Researcher: The target is thioredoxin from Bacteroidales: MKLLKPIISLLFILLTSSMSAQLKINKQDFLKKVWNFETHKNELVLNSDLPVILDFYADWCGPCRMLAPELEALQREYNGRILIYKVNVDEERELAAIFNARSLPTIFFLPTEGSPTYMMGYRTRAELKQIVDNVLLSKPRIQQ

The starting binder is: QRYELYNKALDKLLEFLKKNKLNEEESKKAFKEFKEFLKKFADDDEYHYFYVAEIIFYSYLRQQ

The predicted pose of the binder on its target:
């Protein structure tokens, strides 16, 4: 009994943290979950049923640290309708090069239908929401 | 892999389009020629770069 309660609490914490956290990905995860550019070289074929936001960041990037809570709030607001993946440019130099992520933060918006877009620099939650509604989710939230 | 070379070329193209105030049609033609030229030298495993470059280019056009 005494050991069971701490173990159950730890499992619950791990499960809840996984569900609420934005996922840091490496190249292998990117190929599986976002776009296998080794097999689909001429167009982006999204490996997700949900639209994807790619956040290219570095630990030394002040504006990236300011953006992180805005993306977390965005993920909570759009829970189940978008996915946000984080790519550390110092750890994933090839992905950073492919996406020309040299000015940080660089954020790509990958819809399931329609044309992707990108932006650079810090943005407020309101600005990010406008892009999500207009680029990723074909309909404004107000209409739902 | 030559992504940094391609990125420098793309940055110079976008700078040229902005500095010379090319319109949308002229900019699309220039980007098409840029892409076709670099693709002649690109390895097969680099072709996905040009789709990302297209995303960046059309985002530039929308911001003009």
């Amino acid at each position: 009994m005494k050991l069971l309660k701490p173990i159950i609490s730890l499992l619950f914490i791990l499960l809840t943290s996984s569900m609420s956290a934005q996922l840091k990905i490496n190249k292998q995860d990117f190929l599986k979950k976002v776009w296998n550019f080794e097999t689909h070289k001429n167009e982006l074929v999204l490996n997700s049923d949900l639209p994807v936001i790619l956040d290219f960041y570095a630990d030394w990037c002040g504006p990236c640290r300011m953006l992180a809570p805005e993306l977390e709030a965005l993920q909570r607001e759009y829970n189940g309708r978008i996915l946000i993946y984080k790519v550390n440019v110092d750890e994933e130099r090839e992905l950073a090069a492919i996406f020309n992520a040299r000015s940080l933060p660089t954020i790509f918006f990958l819809p399931t239908e329609g044309s992707p877009t990108y932006m650079m620099g810090y943005r407020t939650r309101a600005e990010l929401k406008q892009i999500v509604d207009n680029v990723l989710l074909s309909k404004p939230r107000i209409q739902q | 892999q030559r992504y940094e070379l391609y990125n420098k070329a793309l940055d110079k193209l976008l700078e040229f389009l902005k500095k010379n105030k090319l319109n949308e049609e002229e900019s699309k033609k220039a980007f098409k020629e840029f892409k076709e030229f670099l693709k002649k030298f690109a390895d097969d495993d680099e072709y996905h770069y040009f789709y990302v470059a297209e995303i960046i280019f059309y985002s530039y056009l929308r911001q003009q």

Modeller: All structures and binding outcomes here are computed by a structure prediction model, not measured.

Researcher: Binder I56, in helix 3, rests against the target's F108 and Y118. Give me a call on I56Y: keep, cut, or indifferent?

Modeller: Cut; predicted binding is far worse. Tyrosine hydrogen-bonds to the backbone of target F99 and N100, but binder V52 loses target F108 and binder S59 loses its bond to target Y118. The ring probably crowds the site and displaces its neighbours. The starting binder remains our template, the best design so far.

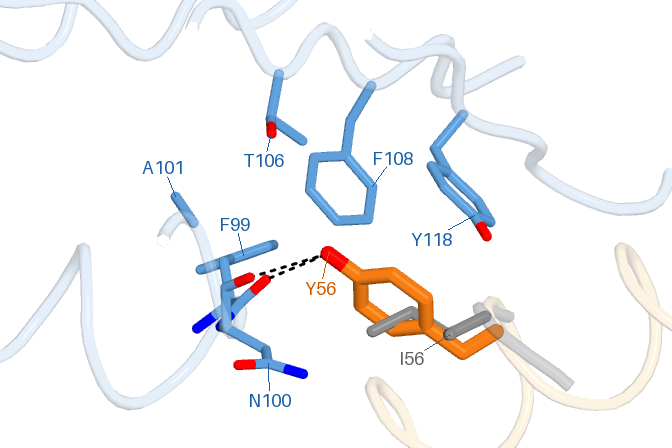
I56Y beside target F99, N100, F108 and Y118, with the old side chain gray, the new one orange and target residues blue. Each close-up shows one of several predicted models, with close polar atoms joined by dashes; the text counts only contacts that most of the models share.

Researcher: Binder Y3, in helix 1, lies against target A97 and I98. Does binding get worse or better with Y3F?

Modeller: Worse, most likely, so tyrosine stays. Phenylalanine touches the same two residues, and the contacts don't explain why the missing hydroxyl matters.

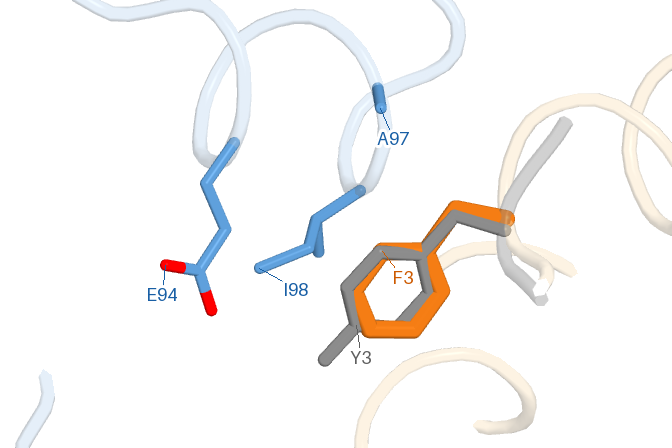
Y3F with target E94, A97 and I98.

Researcher: Binder N7, in helix 1, hydrogen-bonds to the backbone of target A97 and touches N100. What is the impact of N7G?

Modeller: Predicted binding strength increases, and this mutant becomes the template. The glycine backbone hydrogen-bonds to target R102, and binder I56 gains contact with target N100. Glycine usually destabilizes a helix, but here removing the side chain may let the surfaces settle closer.

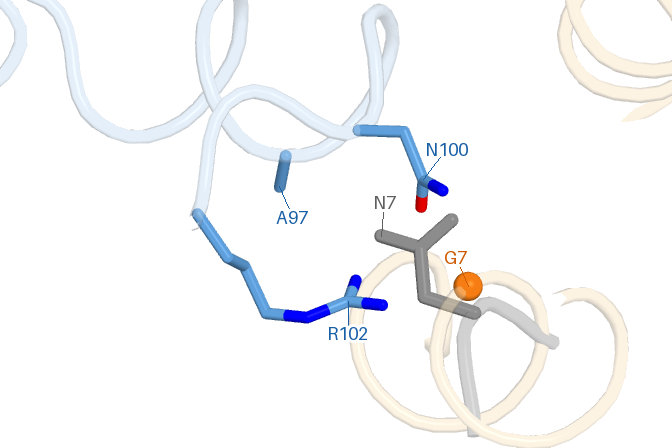
N7G with target A97, N100 and R102.

Researcher: Binder I56 now touches target N100, F108 and Y118. Would you keep I56Q or drop it?

Modeller: Drop it; modelled binding suffers. Glutamine still meets both target rings but loses N100 and forms no hydrogen bond. In this template, its polar amide probably sits by a greasy surface without compensation.

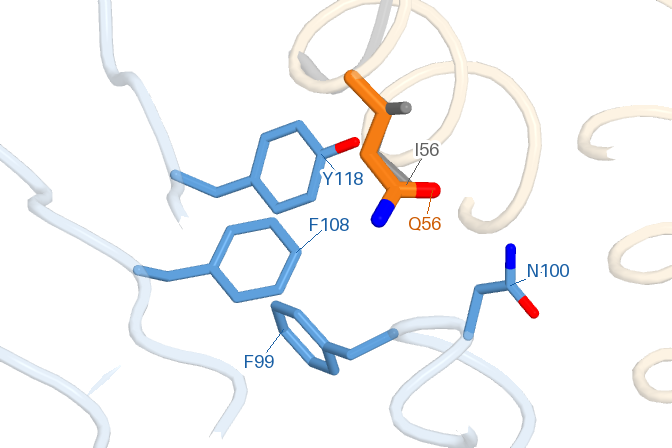
I56Q with target F99, N100, F108 and Y118.

Researcher: Binder D11, in helix 1, hydrogen-bonds to target N100 and forms a salt bridge with R102. Is D11K likely to be harmful?

Modeller: Yes, it is predicted to harm binding, so aspartate stays. Lysine finds no lasting partner, and binder G7 loses its bond to target R102. Binder E4 and K8 engage that arginine instead, apparently without making up for the acid lost at position 11.

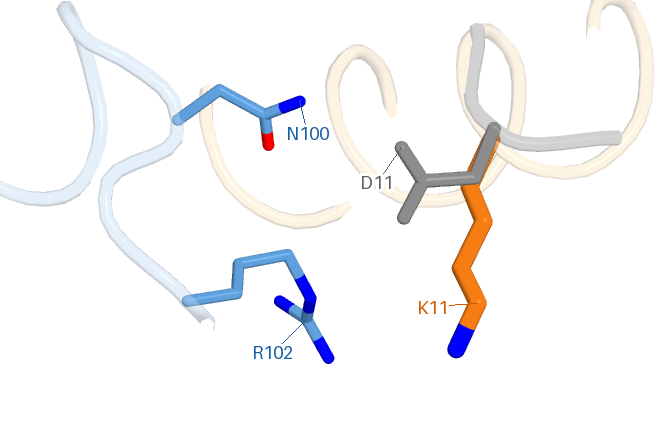
D11K with target N100 and R102.

Researcher: Binder Q1, at the chain's tip, grazes target E94, and the G7 backbone bonds to target R102. What's your call on Q1H/G7L?

Modeller: Cut; computed binding is far worse. The model cannot place this binder with confidence, so there are no new contacts to interpret. Leucine may be too bulky where glycine fitted, but this mutant doesn't separate the two changes.

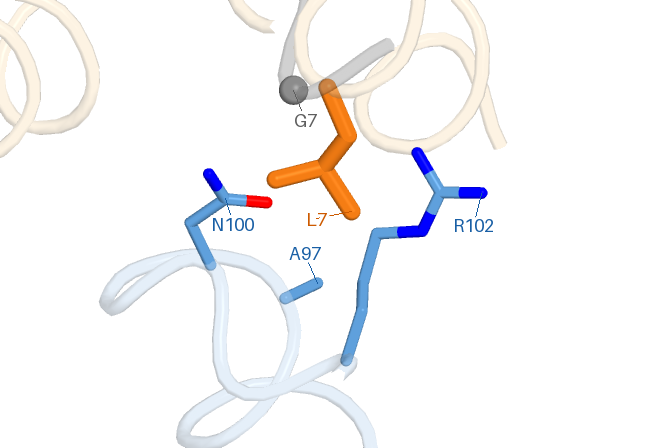
G7L with target A97, N100 and R102.

Researcher: Binder R62, near the end of helix 3, hydrogen-bonds to target T117 and the backbone of P116. Is binding worse or better with R62S?

Modeller: Most likely neither, and the template stands. Serine makes no steady contact, and binder Y51 loses target W35. The arginine's bonds may be worth little because water competes for them near the interface edge.

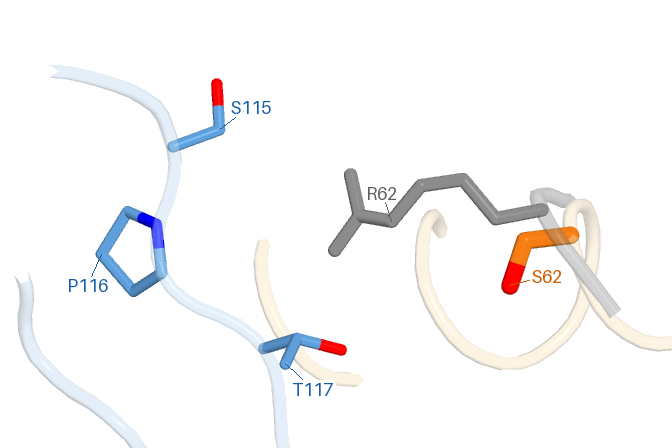
R62S with target S115, P116 and T117.

Researcher: Binder I56 still sits against target N100, F108 and Y118. How does I56F affect binding strength?

Modeller: It decreases in the prediction, so isoleucine stays. Phenylalanine adds contact with target F99, but binder S59 loses its bond to the target Y118 backbone. Tyrosine broke the same bond, which suggests that a ring is too large here, however hydrophobic.

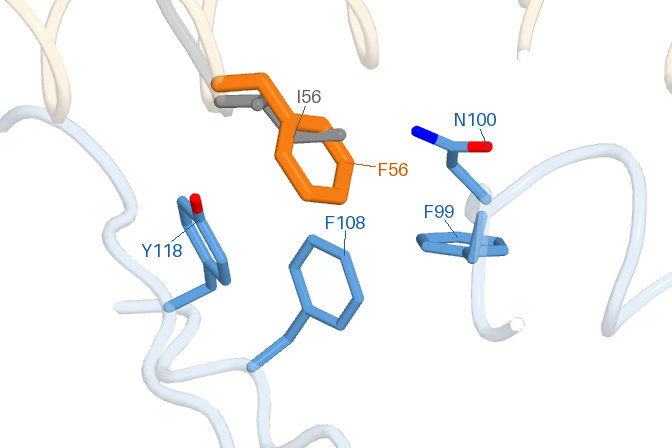
I56F with target F99, N100, F108 and Y118.

Researcher: Binder D44, at the start of helix 3, only brushes target K41. Keep D44W or drop it?

Modeller: Either way; predicted binding doesn't shift, and we retain aspartate. Tryptophan lies against target K41, but covering a flexible, probably exposed lysine seems to add little.

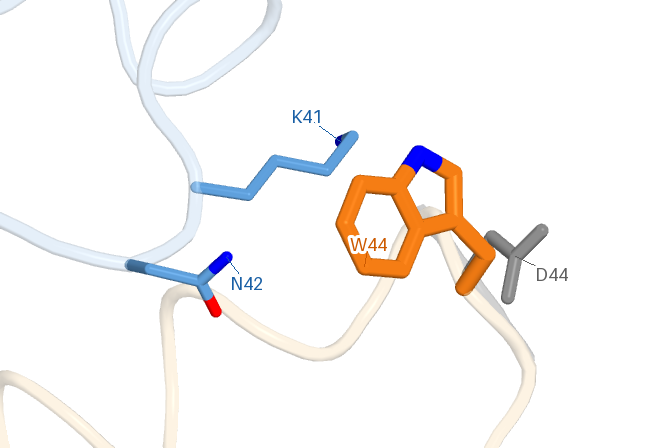
D44W with target K41 and N42.

Researcher: Binder E4, in helix 1, makes glancing contact with target A97 and R102. Is E4D likely to hurt?

Modeller: No, it is likely neutral, and the template is unchanged. The shorter acid keeps the charge and the same faint contacts, so its length seems unimportant.

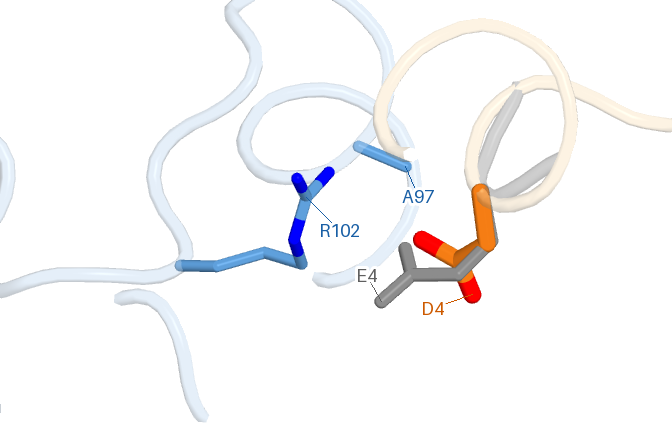
E4D with target A97 and R102.

Researcher: Binder Y49, in helix 3, leans on target I98. Keep, cut, or indifferent on Y49F?

Modeller: Keep; predicted binding improves, giving a new template. Phenylalanine still meets target I98, and a ring without a hydroxyl may suit that nonpolar side chain better. The neighbours adjust too: binder Y47 gains target K41, while binder Y51 and I56 lose target W35 and N100, respectively.

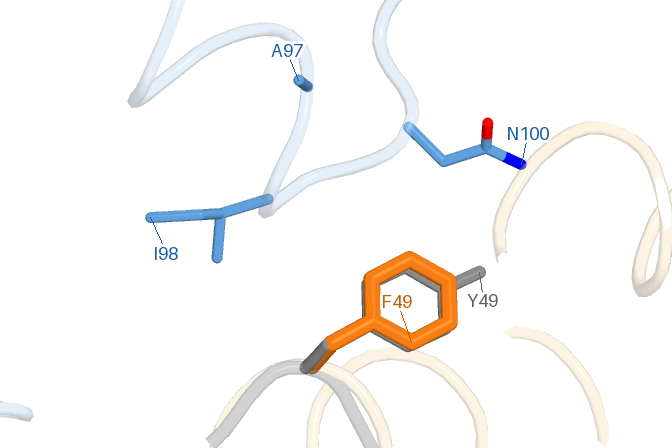
Y49F with target A97, I98 and N100.

Researcher: Binder Y47, in helix 3, now rests on target K41. Does Y47K make binding worse or better?

Modeller: Worse, most likely, so we keep tyrosine. The new lysine only skims target K41 and N42, and binder Y51 loses target N42. Replacing a ring with a positive charge beside another lysine probably costs packing and adds repulsion.

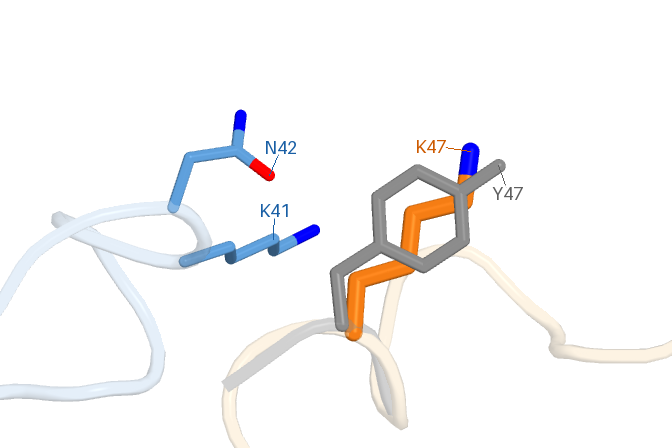
Y47K with target K41 and N42.

Researcher: Binder D44 grazes target K41, and binder Y51, midway along helix 3, touches target N42, E43 and L44. What is the impact of D44E/Y51V?

Modeller: Modelled binding strength increases, and both changes enter the template. Glutamate still only grazes target K41, while valine keeps the tyrosine's three partners and adds target W35. The smaller side chain may seat the helix more snugly, though neither change appears alone to settle the credit.

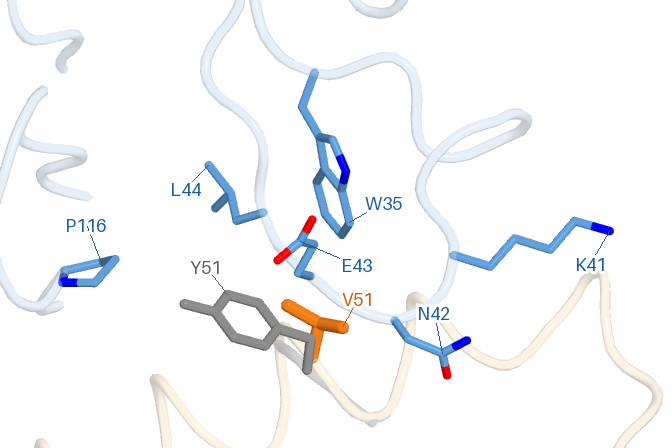
Y51V with target W35, K41, N42, E43, L44 and P116.

Researcher: In this template, binder I56 touches target F108 and Y118. Would you keep or drop I56Q here?

Modeller: Either way; computed binding doesn't shift, so isoleucine stays. Glutamine keeps both ring contacts and now hydrogen-bonds to target N100 and the backbone of F99. Satisfying its amide may offset the earlier penalty. The same change can fare differently once its surroundings change.

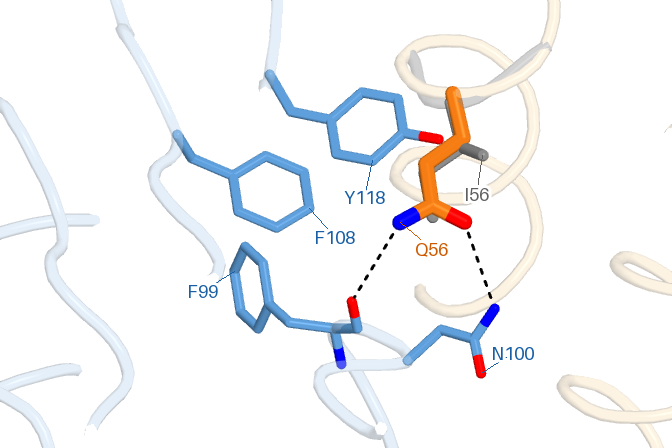
I56Q with target F99, N100, F108 and Y118.

Researcher: In helix 3, binder D45 brushes target K41, while binder S59 touches target Y118 and hydrogen-bonds to its backbone and to T117. Is D45K/S59P likely to be harmful?

Modeller: Yes, predicted binding weakens, and neither change is kept. Lysine has no steady partner, proline merely touches target T117, and binder R62 loses both its hydrogen bonds. Proline lacks serine's hydroxyl and may bend the helix, but the charge reversal near target K41 could also contribute.

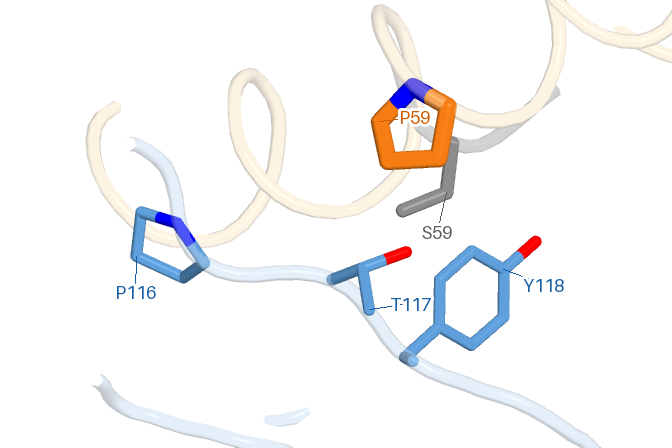
S59P with target P116, T117 and Y118.

Researcher: Binder H48, early in helix 3, nestles among target W35, F37, K41 and I98, with a backbone-to-backbone hydrogen bond to K41. Your call on H48P?

Modeller: Indifferent; predicted binding is flat, and histidine stays. Proline keeps all four partners but loses the backbone bond. Binder Y3 also loses target E94, and binder R62 its bond to target T117. Filling this largely hydrophobic site may matter more than those contacts.

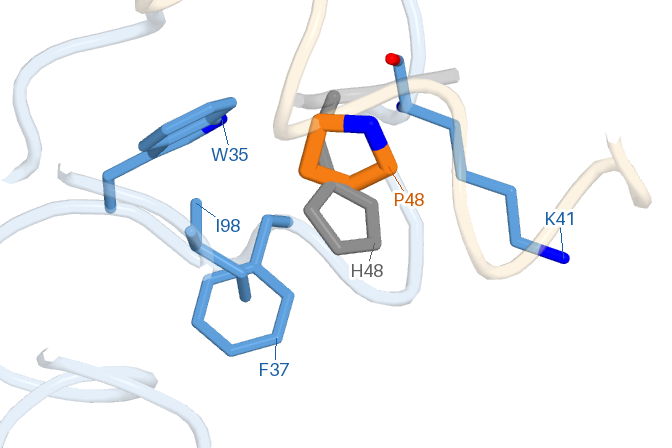
H48P with target W35, F37, K41 and I98.

Researcher: Binder D43, in the loop before helix 3, has no steady target contact. Worse or better with D43S?

Modeller: Most likely neither, so the template holds. Serine also stays clear of the target. Binder D45 gains a salt bridge with target K41, with no apparent benefit.

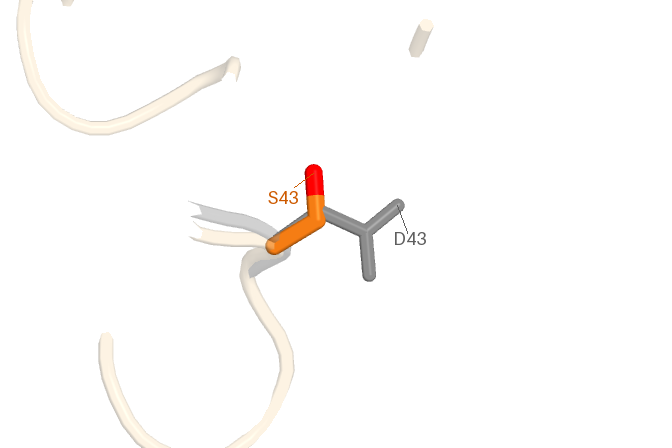
D43S, with no target residue close enough to be drawn.

Researcher: Binder Q1 just reaches target E94. What does Q1S do to binding strength?

Modeller: It is unaffected in the prediction, and glutamine stays. Serine loses that faint contact, so the tip seems to contribute little. This points toward G7L as the trouble in Q1H/G7L, though histidine never appears alone.

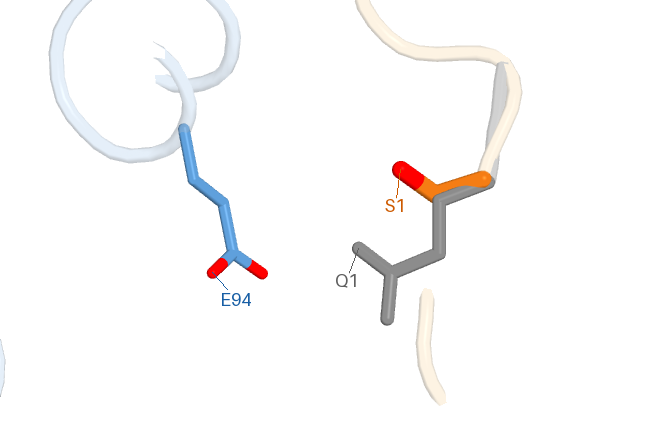
Q1S with target E94.

Researcher: Which design is best overall?

Modeller: The one carrying N7G/D44E/Y49F/Y51V. It is predicted to bind far better than the start, with a confidently modelled interface: QRYELYGKALDKLLEFLKKNKLNEEESKKAFKEFKEFLKKFADEDEYHFFVVAEIIFYSYLRQQ

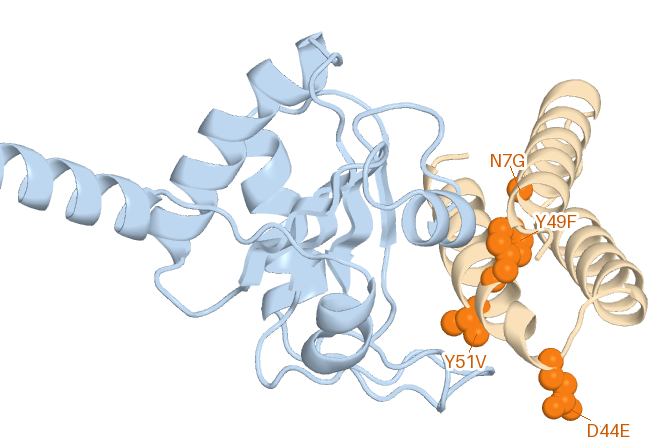
The whole final complex, with the target pale blue, the binder pale orange and side chains that differ from the start as orange spheres.

Researcher: What does this target want from a binder?

Modeller: The predictions favor a helix 3 face of compact hydrophobic side chains. Binder V51, V52, I55 and I56 cover a surface that includes target W35, L44, F99, F108, P116 and Y118, although positions 52 and 55 are never varied. Position 48 fills the site by target W35 and F37 with either histidine or proline. Phenylalanine at 49 suits target I98, tyrosine at 47 suits target K41, and serine at 59 bonds to target T117 and Y118.

On helix 1, they favor tyrosine at 3 against target A97 and I98, glycine at 7, and aspartate at 11 for target N100 and R102. Binder positions 1, 4, 43, 44 and 62 look tolerant of the changes tried.

They argue against rings at 56, lysine at 11 or 47 and, less certainly, bulk at 7 or proline at 59. Extra contacts are no guarantee of better predicted binding, especially when a larger side chain disturbs its neighbours.